The target was L-rhamnose mutarotase from Actinomycetes.

Target sequence: MPDPRDDRSETLAWRTRLLPGMEQEYTRVHRRIPEPVADALRAAGVVRWRIWRDGITLFHAIETTDGMAEMGRRMALRGAVDPEWDELIATMVDAAEGSYGSLPLVWGMDARRQFDGGSTAGSD

Starting nanobody, numbered sequentially along the chain: EVQLVESGGGLVQPGRSLTLSCAASGFTVSSYRMGWYRQAPGKQRELVAAIFGGKINYADSVKGRFTISRDNAKNSIYLQMNSLRPEDTALYYCAALHATIEIMYWGQGTQVTVSS

Predicted structure:
Amino acid sequence: MPDPRDDRSETLAWRTRLLPGMEQEYTRVHRRIPEPVADALRAAGVVRWRIWRDGITLFHAIETTDGMAEMGRRMALRGAVDPEWDELIATMVDAAEGSYGSLPLVWGMDARRQFDGGSTAGSD
Amino acid sequence: EVQLVESGGGLVQPGRSLTLSCAASGFTVSSYRMGWYRQAPGKQRELVAAIFGGKINYADSVKGRFTISRDNAKNSIYLQMNSLRPEDTALYYCAALHATIEIMYWGQGTQVTVSS
């Protein structure tokens, strides 16, 4: 029974920024990403990935089987899956300001308990 | 393991030149959007120059003075900084963006100080 499993995914919050004016185009191209890209993300350990947008700020919630560092390592070793997709996204994402990386967890709860930022949402 | 190691920073007088180097390992520089960023005390980190494929972008404040280049054989990027000004004083970072996963990898930085 997987409910008490220790192989639960890690969830991280992640923030990125768009270049001004790219809000609608980013949303449009993310209606469906190229299937080979989605397959590569699944193979790298992505269980679930959701992106919210507030103006030019993007908030990501990412669940991975082995953590963000390992998922990133696997994607780096794989190299470019779809270079045209990568170029497209690179024209929209603003890496110059804001933060790139995980956000500290402050608090969470599920149906059974509350937990502080020292643990993941699925740790019990 | 993805690593980026910068070198070449230092103290120079205004009008002089410096070349920064960034050696990459764990990935191929030609497959990533590679860039130089800088952060002056009390300011936000800002893009200085980026290279991806055959395209190069510069911040307006450095156009005509700075040149980014890539050497695929050495798996490295460079920043040639000419006509340096006191406002170029900053900690300079090499960075690699994996656009698909929107992850930035950062070096530790190399200090450039432009002072009389």

All structures and binding effects described here were computed, and none was measured.

## Met104 to Tyr

Changing Met104 to Tyr in the binder's CDR3 had a neutral predicted effect. Methionine lay against target Ala95 and Tyr100, whereas tyrosine kept only the Ala95 contact. An aromatic ring was thus tolerated beside this target loop but offered no advantage, and the starting design was retained.

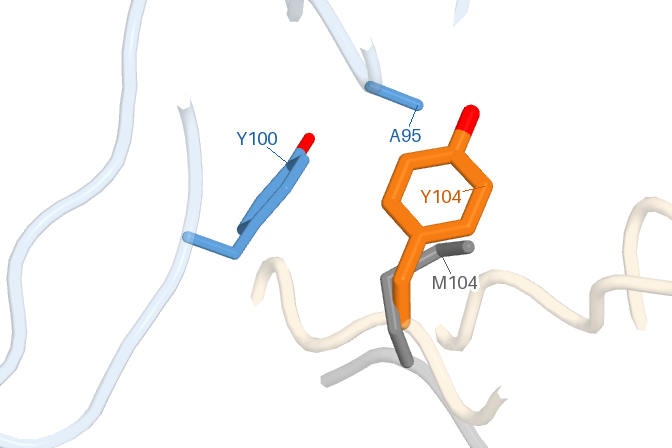
Met104 to Tyr near target Ala95 and Tyr100, with the old side chain in gray, the new one in orange and target residues in blue. Throughout, dashed lines are the polar contacts of just the one model drawn; the description keeps to bonds found in a majority of the models.

## Ile101 to His

Ile101 to His in CDR3 was disfavored by the calculation. Isoleucine sat against a hydrophobic patch formed by target Trp49, Met71 and Met75, while the histidine variant could not be placed reliably. A polar imidazole probably suited this patch less well than an aliphatic side chain, and Ile101 was kept.

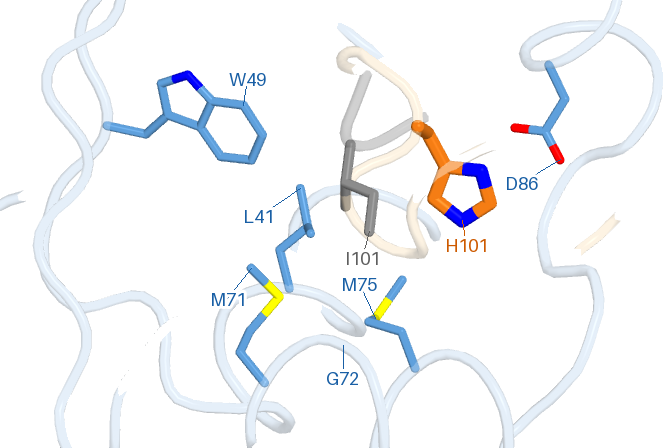
Ile101 to His, shown with target residues including Trp49, Met71 and Met75.

## Tyr105 to His

The CDR3 mutation Tyr105 to His left the prediction essentially unchanged. Tyrosine only grazed target Gly72, and histidine made no consistent contact, although binder Ser31 now met target Gly79. Position 105 appeared to contribute little to the interface, and the mutation was not carried forward.

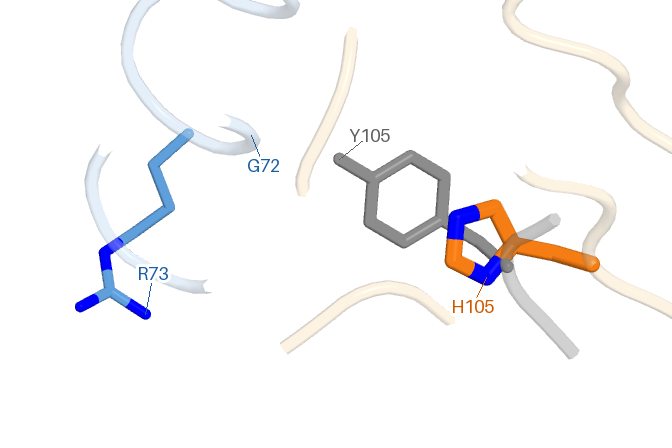
Tyr105 to His, with target Gly72 and Arg73.

## Ala99 to Leu

The predicted effect of Ala99 to Leu in CDR3 was positive, and this variant became the best design so far. Both side chains contacted Asp86, Ile89 and Ala90 on a target helix, so the larger leucine may have filled the same space more completely. Elsewhere, binder Tyr37 gained a hydrogen bond to the backbone of target Ala95 and binder Leu97 reached target Tyr100, while binder Met104 lost contact with Ala95.

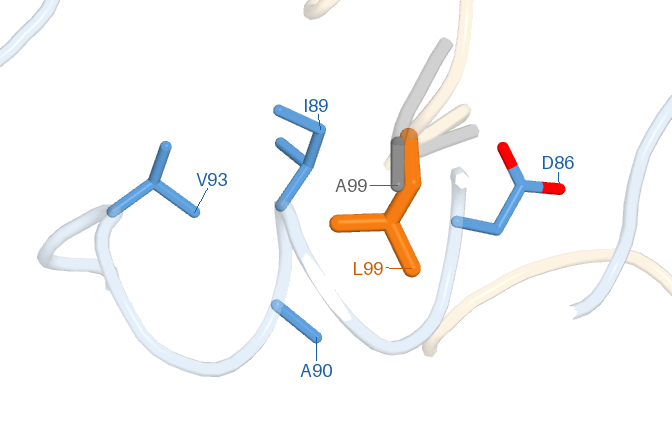
Ala99 to Leu beside target Asp86, Ile89, Ala90 and Val93.

## Glu102 to Lys

The calculation strongly disfavored Glu102 to Lys in CDR3. Glutamate had hydrogen-bonded to target Tyr26, rested against that ring and target His60, and formed a backbone hydrogen bond with target Trp14. No dependable binding pose emerged with lysine. Its longer, positively charged side chain cannot accept a hydrogen bond, which likely made it a poor match for this site.

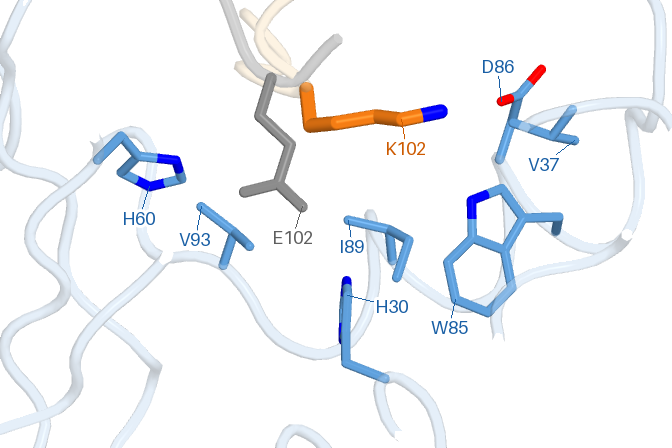
Glu102 to Lys amid target residues including His30, His60, Asp86 and Ile89.

## His98 to Phe

His98 to Phe, also in CDR3, had a large negative predicted effect. The residue's contact moved along a target helix from Met75 to Ala76. That small shift did not explain the size of the penalty, though the smaller size or polarity of histidine may have mattered.

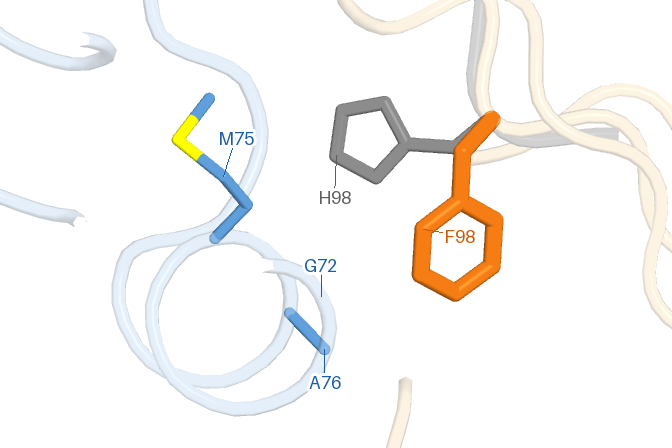
His98 to Phe alongside target Gly72, Met75 and Ala76.

## Gly53 to Ser

In CDR2, Gly53 to Ser was favored by the calculation and joined Leu99 in the best design so far. Glycine had no stable contact, whereas serine touched target Glu87 and hydrogen-bonded to it. A small hydroxyl donor plausibly suited this acidic helix residue. Binder Glu102 also gained a hydrogen bond to target Thr16 and binder Arg45 met target Glu97, while binder Leu47 parted from target Ala96.

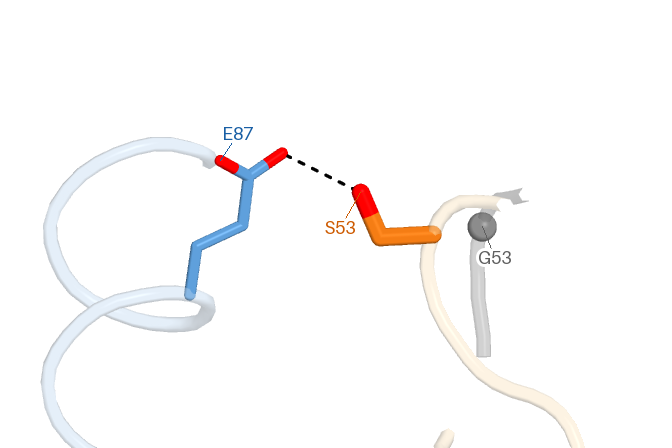
Gly53 to Ser next to target Glu87.

## Glu102 to Gly

For Glu102 to Gly, the predicted effect was strongly negative. Glutamate had made hydrogen bonds to target Thr16 and Tyr26, plus a backbone bond to target Trp14, and the glycine variant had no well-defined placement. Together with the lysine result, this suggested a need for the carboxylate's hydrogen bonds, beyond simply avoiding positive charge. Glycine may also have loosened CDR3.

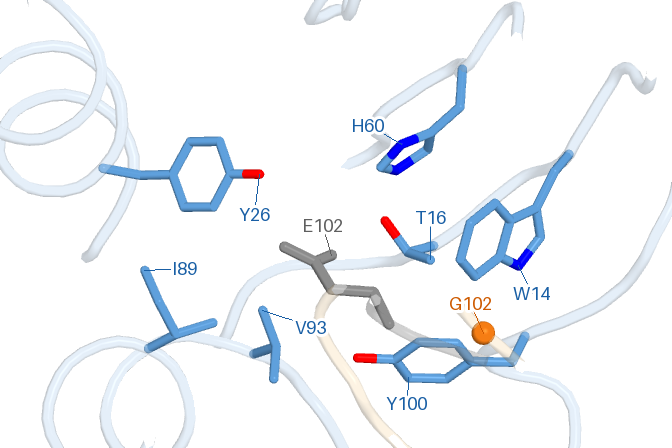
Glu102 to Gly, with target residues including Trp14, Thr16, Tyr26 and His60.

## Leu99 to Val

Leu99 to Val in CDR3 was heavily disfavored by the calculation. Valine touched the same target residues as leucine, namely Asp86, Ile89 and Ala90, so the contacts alone did not account for the result. Since leucine also outperformed alanine, its longer reach may have allowed a closer fit against the helix.

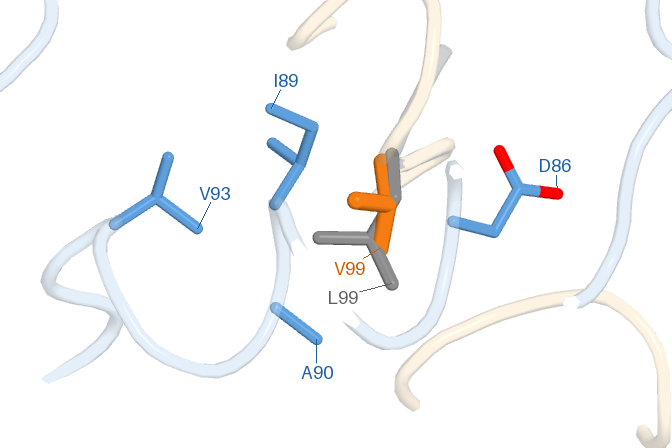
Leu99 to Val near target Asp86, Ile89, Ala90 and Val93.

## Leu97 to Met

Leu97 to Met in CDR3 gave a positive predicted effect and was carried forward with Ser53 and Leu99. Methionine kept the contact with target Tyr100 and added target Val93, probably because its flexible, unbranched chain could reach both loop residues. In the binder's framework, Leu47 gained contacts with target Ala95 and Ala96, and Arg45 moved from target Glu97 to Gly98.

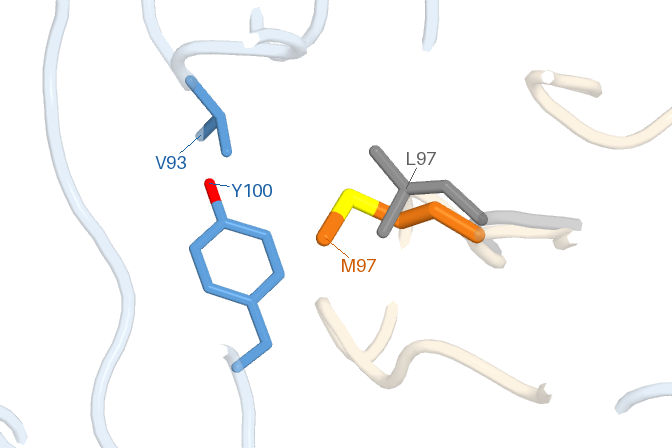
Leu97 to Met, shown with target Val93 and Tyr100.

## Thr100 to Val

The CDR3 mutation Thr100 to Val was strongly disfavored relative to the best design so far. Threonine had touched target Met75 and hydrogen-bonded to target Asp86 through both side chain and backbone. Valine kept Met75 and added target Val37 and Leu41, but made neither bond. Among other shifts, binder Met97 lost target Tyr100. Because threonine and valine are similar in shape, the hydroxyl appeared to matter more than the extra hydrophobic contact.

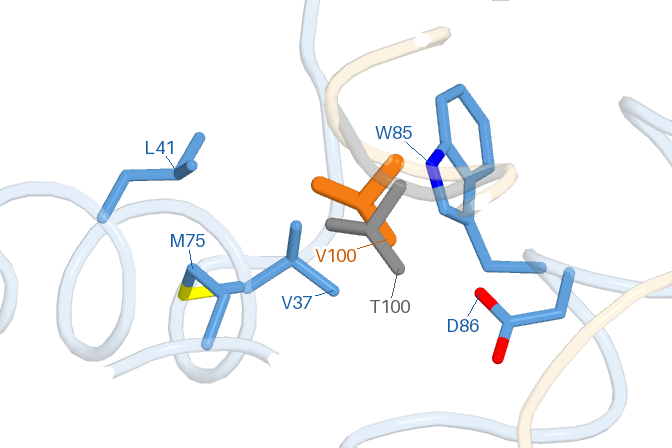
Thr100 to Val among target Val37, Leu41, Met75, Trp85 and Asp86.

## Arg33 to Trp

A large negative predicted effect followed Arg33 to Trp in CDR1. Arginine had hydrogen-bonded to the backbone of target Ala90 and Val93 and lain against target Ala95. Tryptophan retained only the Ala95 contact, and binder Leu47 lost its own contact with that residue. The rigid indole, with its single donor, probably could not replace a guanidinium group reaching two backbone carbonyls.

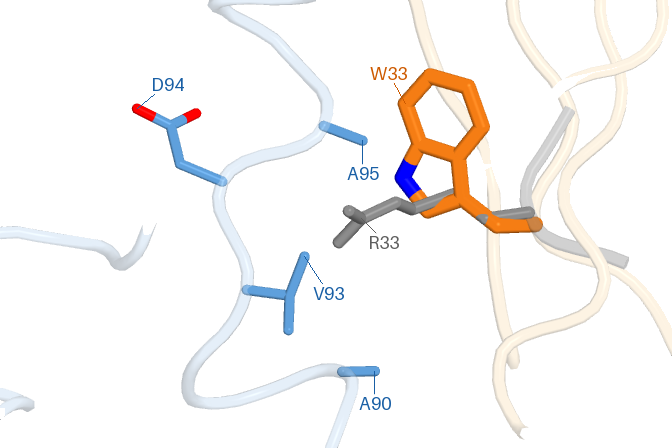
Arg33 to Trp beside target Ala90, Val93, Asp94 and Ala95.

## Ile101 to Tyr

The calculation disfavored Ile101 to Tyr by a wide margin. Tyrosine still met target Trp49 and Met75 but lost Met71, and the binder shifted on the target. Binder Arg33 and Tyr37 also lost their hydrogen bonds to the target backbone. As with histidine, a ring bearing a polar group seemed to fit this hydrophobic patch poorly, here with consequences beyond CDR3.

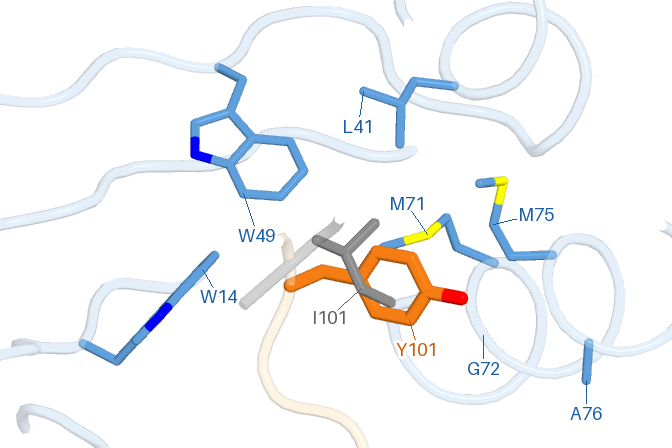
Ile101 to Tyr, with target residues including Trp49, Met71 and Met75.

## Leu99 to Glu

The predicted effect of Leu99 to Glu was sharply negative. Leucine's contacts with target Asp86, Ile89 and Ala90 gave way to an uncertain pose. A carboxylate here would probably be costly to bury against the nonpolar residues and could be repelled by Asp86.

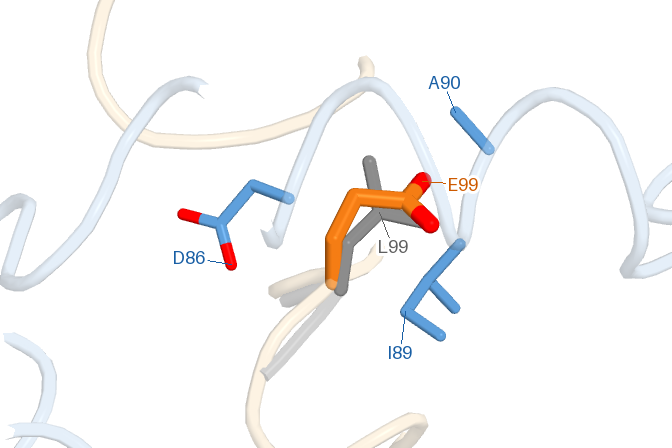
Leu99 to Glu alongside target Asp86, Ile89 and Ala90.

## Leu99 to Lys

Leu99 to Lys was also strongly disfavored, and the calculation produced no trustworthy arrangement of the complex. Lysine might in principle have paired with target Asp86, one of leucine's neighbors. The poor results with both charges suggested that nonpolar contact with target Ile89 and Ala90 mattered more.

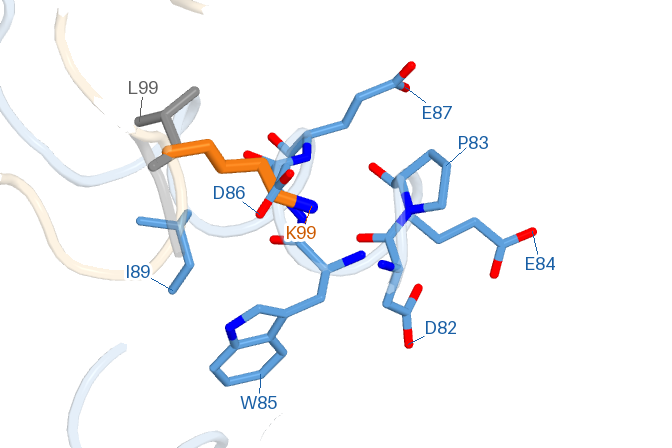
Leu99 to Lys laid onto the earlier design's pose, with target residues including Asp86, Glu87 and Ile89.

## Met104 to Leu

Met104 to Leu had a strongly negative predicted effect. Methionine had rested on target Tyr100, whereas leucine only brushed target Ala95, Gly98 and Ser99. Binder Thr100 and Glu102 lost their backbone hydrogen bonds, and binder Arg45 lost target Gly98. Tyrosine had given up the Tyr100 contact without penalty in the starting design, so the wider disturbance of CDR3, perhaps from leucine's branching, was the likelier cause.

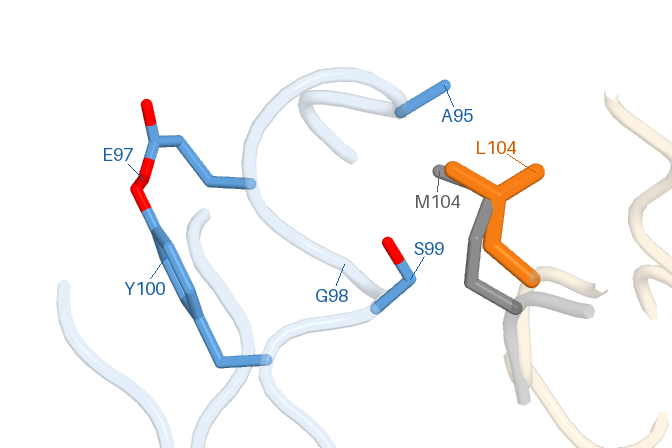
Met104 to Leu near target Ala95, Glu97, Gly98, Ser99 and Tyr100.

## Tyr32 to Glu

In CDR1, Tyr32 to Glu was heavily disfavored by the calculation. Both side chains made only glancing contact with target Ala76. Binder Phe27 gained a contact with that residue, and binder His98 gained a hydrogen bond to the backbone of target Met75. These changes did not explain the outcome, and Tyr32 was kept.

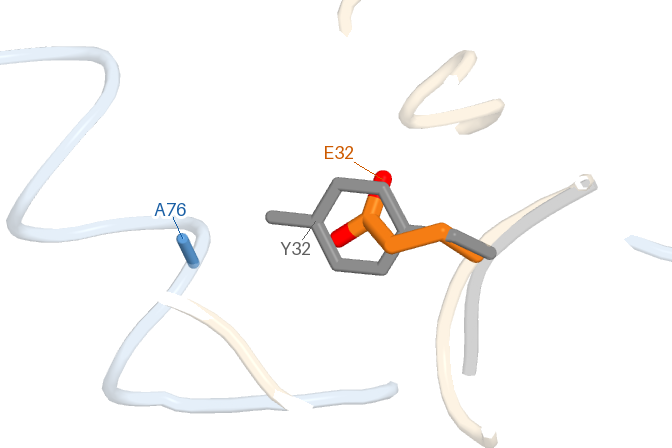
Tyr32 to Glu, shown with target Ala76.

## The final design and the target's preferences

The best design overall combined Gly53 to Ser, Leu97 to Met and Ala99 to Leu. It was strongly favored over the starting nanobody, and its interface was predicted with confidence.

Final sequence: EVQLVESGGGLVQPGRSLTLSCAASGFTVSSYRMGWYRQAPGKQRELVAAIFSGKINYADSVKGRFTISRDNAKNSIYLQMNSLRPEDTALYYCAAMHLTIEIMYWGQGTQVTVSS

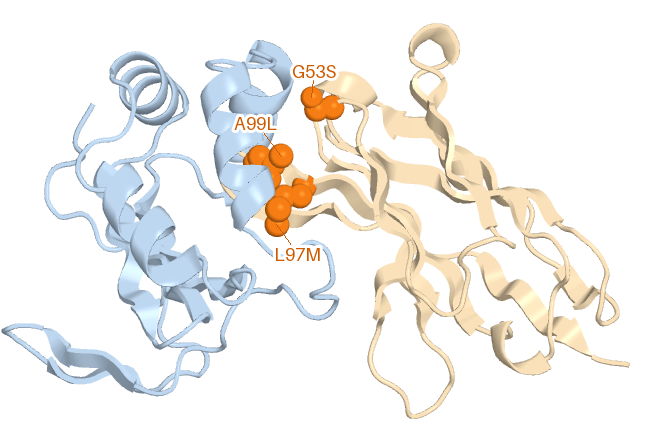
The final complex, with the target in pale blue, the binder in pale orange and the side chains that differ from the start as orange spheres.

The predictions favored an interface carried mainly by CDR3, with nonpolar side chains of particular shapes. These were leucine at binder position 99 against target Ile89 and Ala90, isoleucine at 101 against target Trp49, Met71 and Met75, and methionine at 97 against target Val93 and Tyr100. Binder His98 and Met104 added contacts with target Met75 and Tyr100, respectively. Binder Ile103 lay against target Trp14 and Met68 but was not varied.

The favored polar residues each had hydrogen-bonding partners. Binder Glu102 supplied a carboxylate for target Thr16 and Tyr26, and binder Thr100 and Ser53 supplied hydroxyls for target Asp86 and Glu87, respectively. Binder Arg33 reached the target backbone at Ala90 and Val93, supported by framework Tyr37 at target Ala95.

The predictions argued against charged or shorter side chains at binder position 99, polar rings at 101, and removal of the hydrogen-bonding groups at 33, 100 and 102, even in exchange for more hydrophobic contact. They also disfavored Phe at 98, Leu at 104 and Glu at 32, so neither a similar side chain nor a sparse contact ensured that a mutation would be tolerated.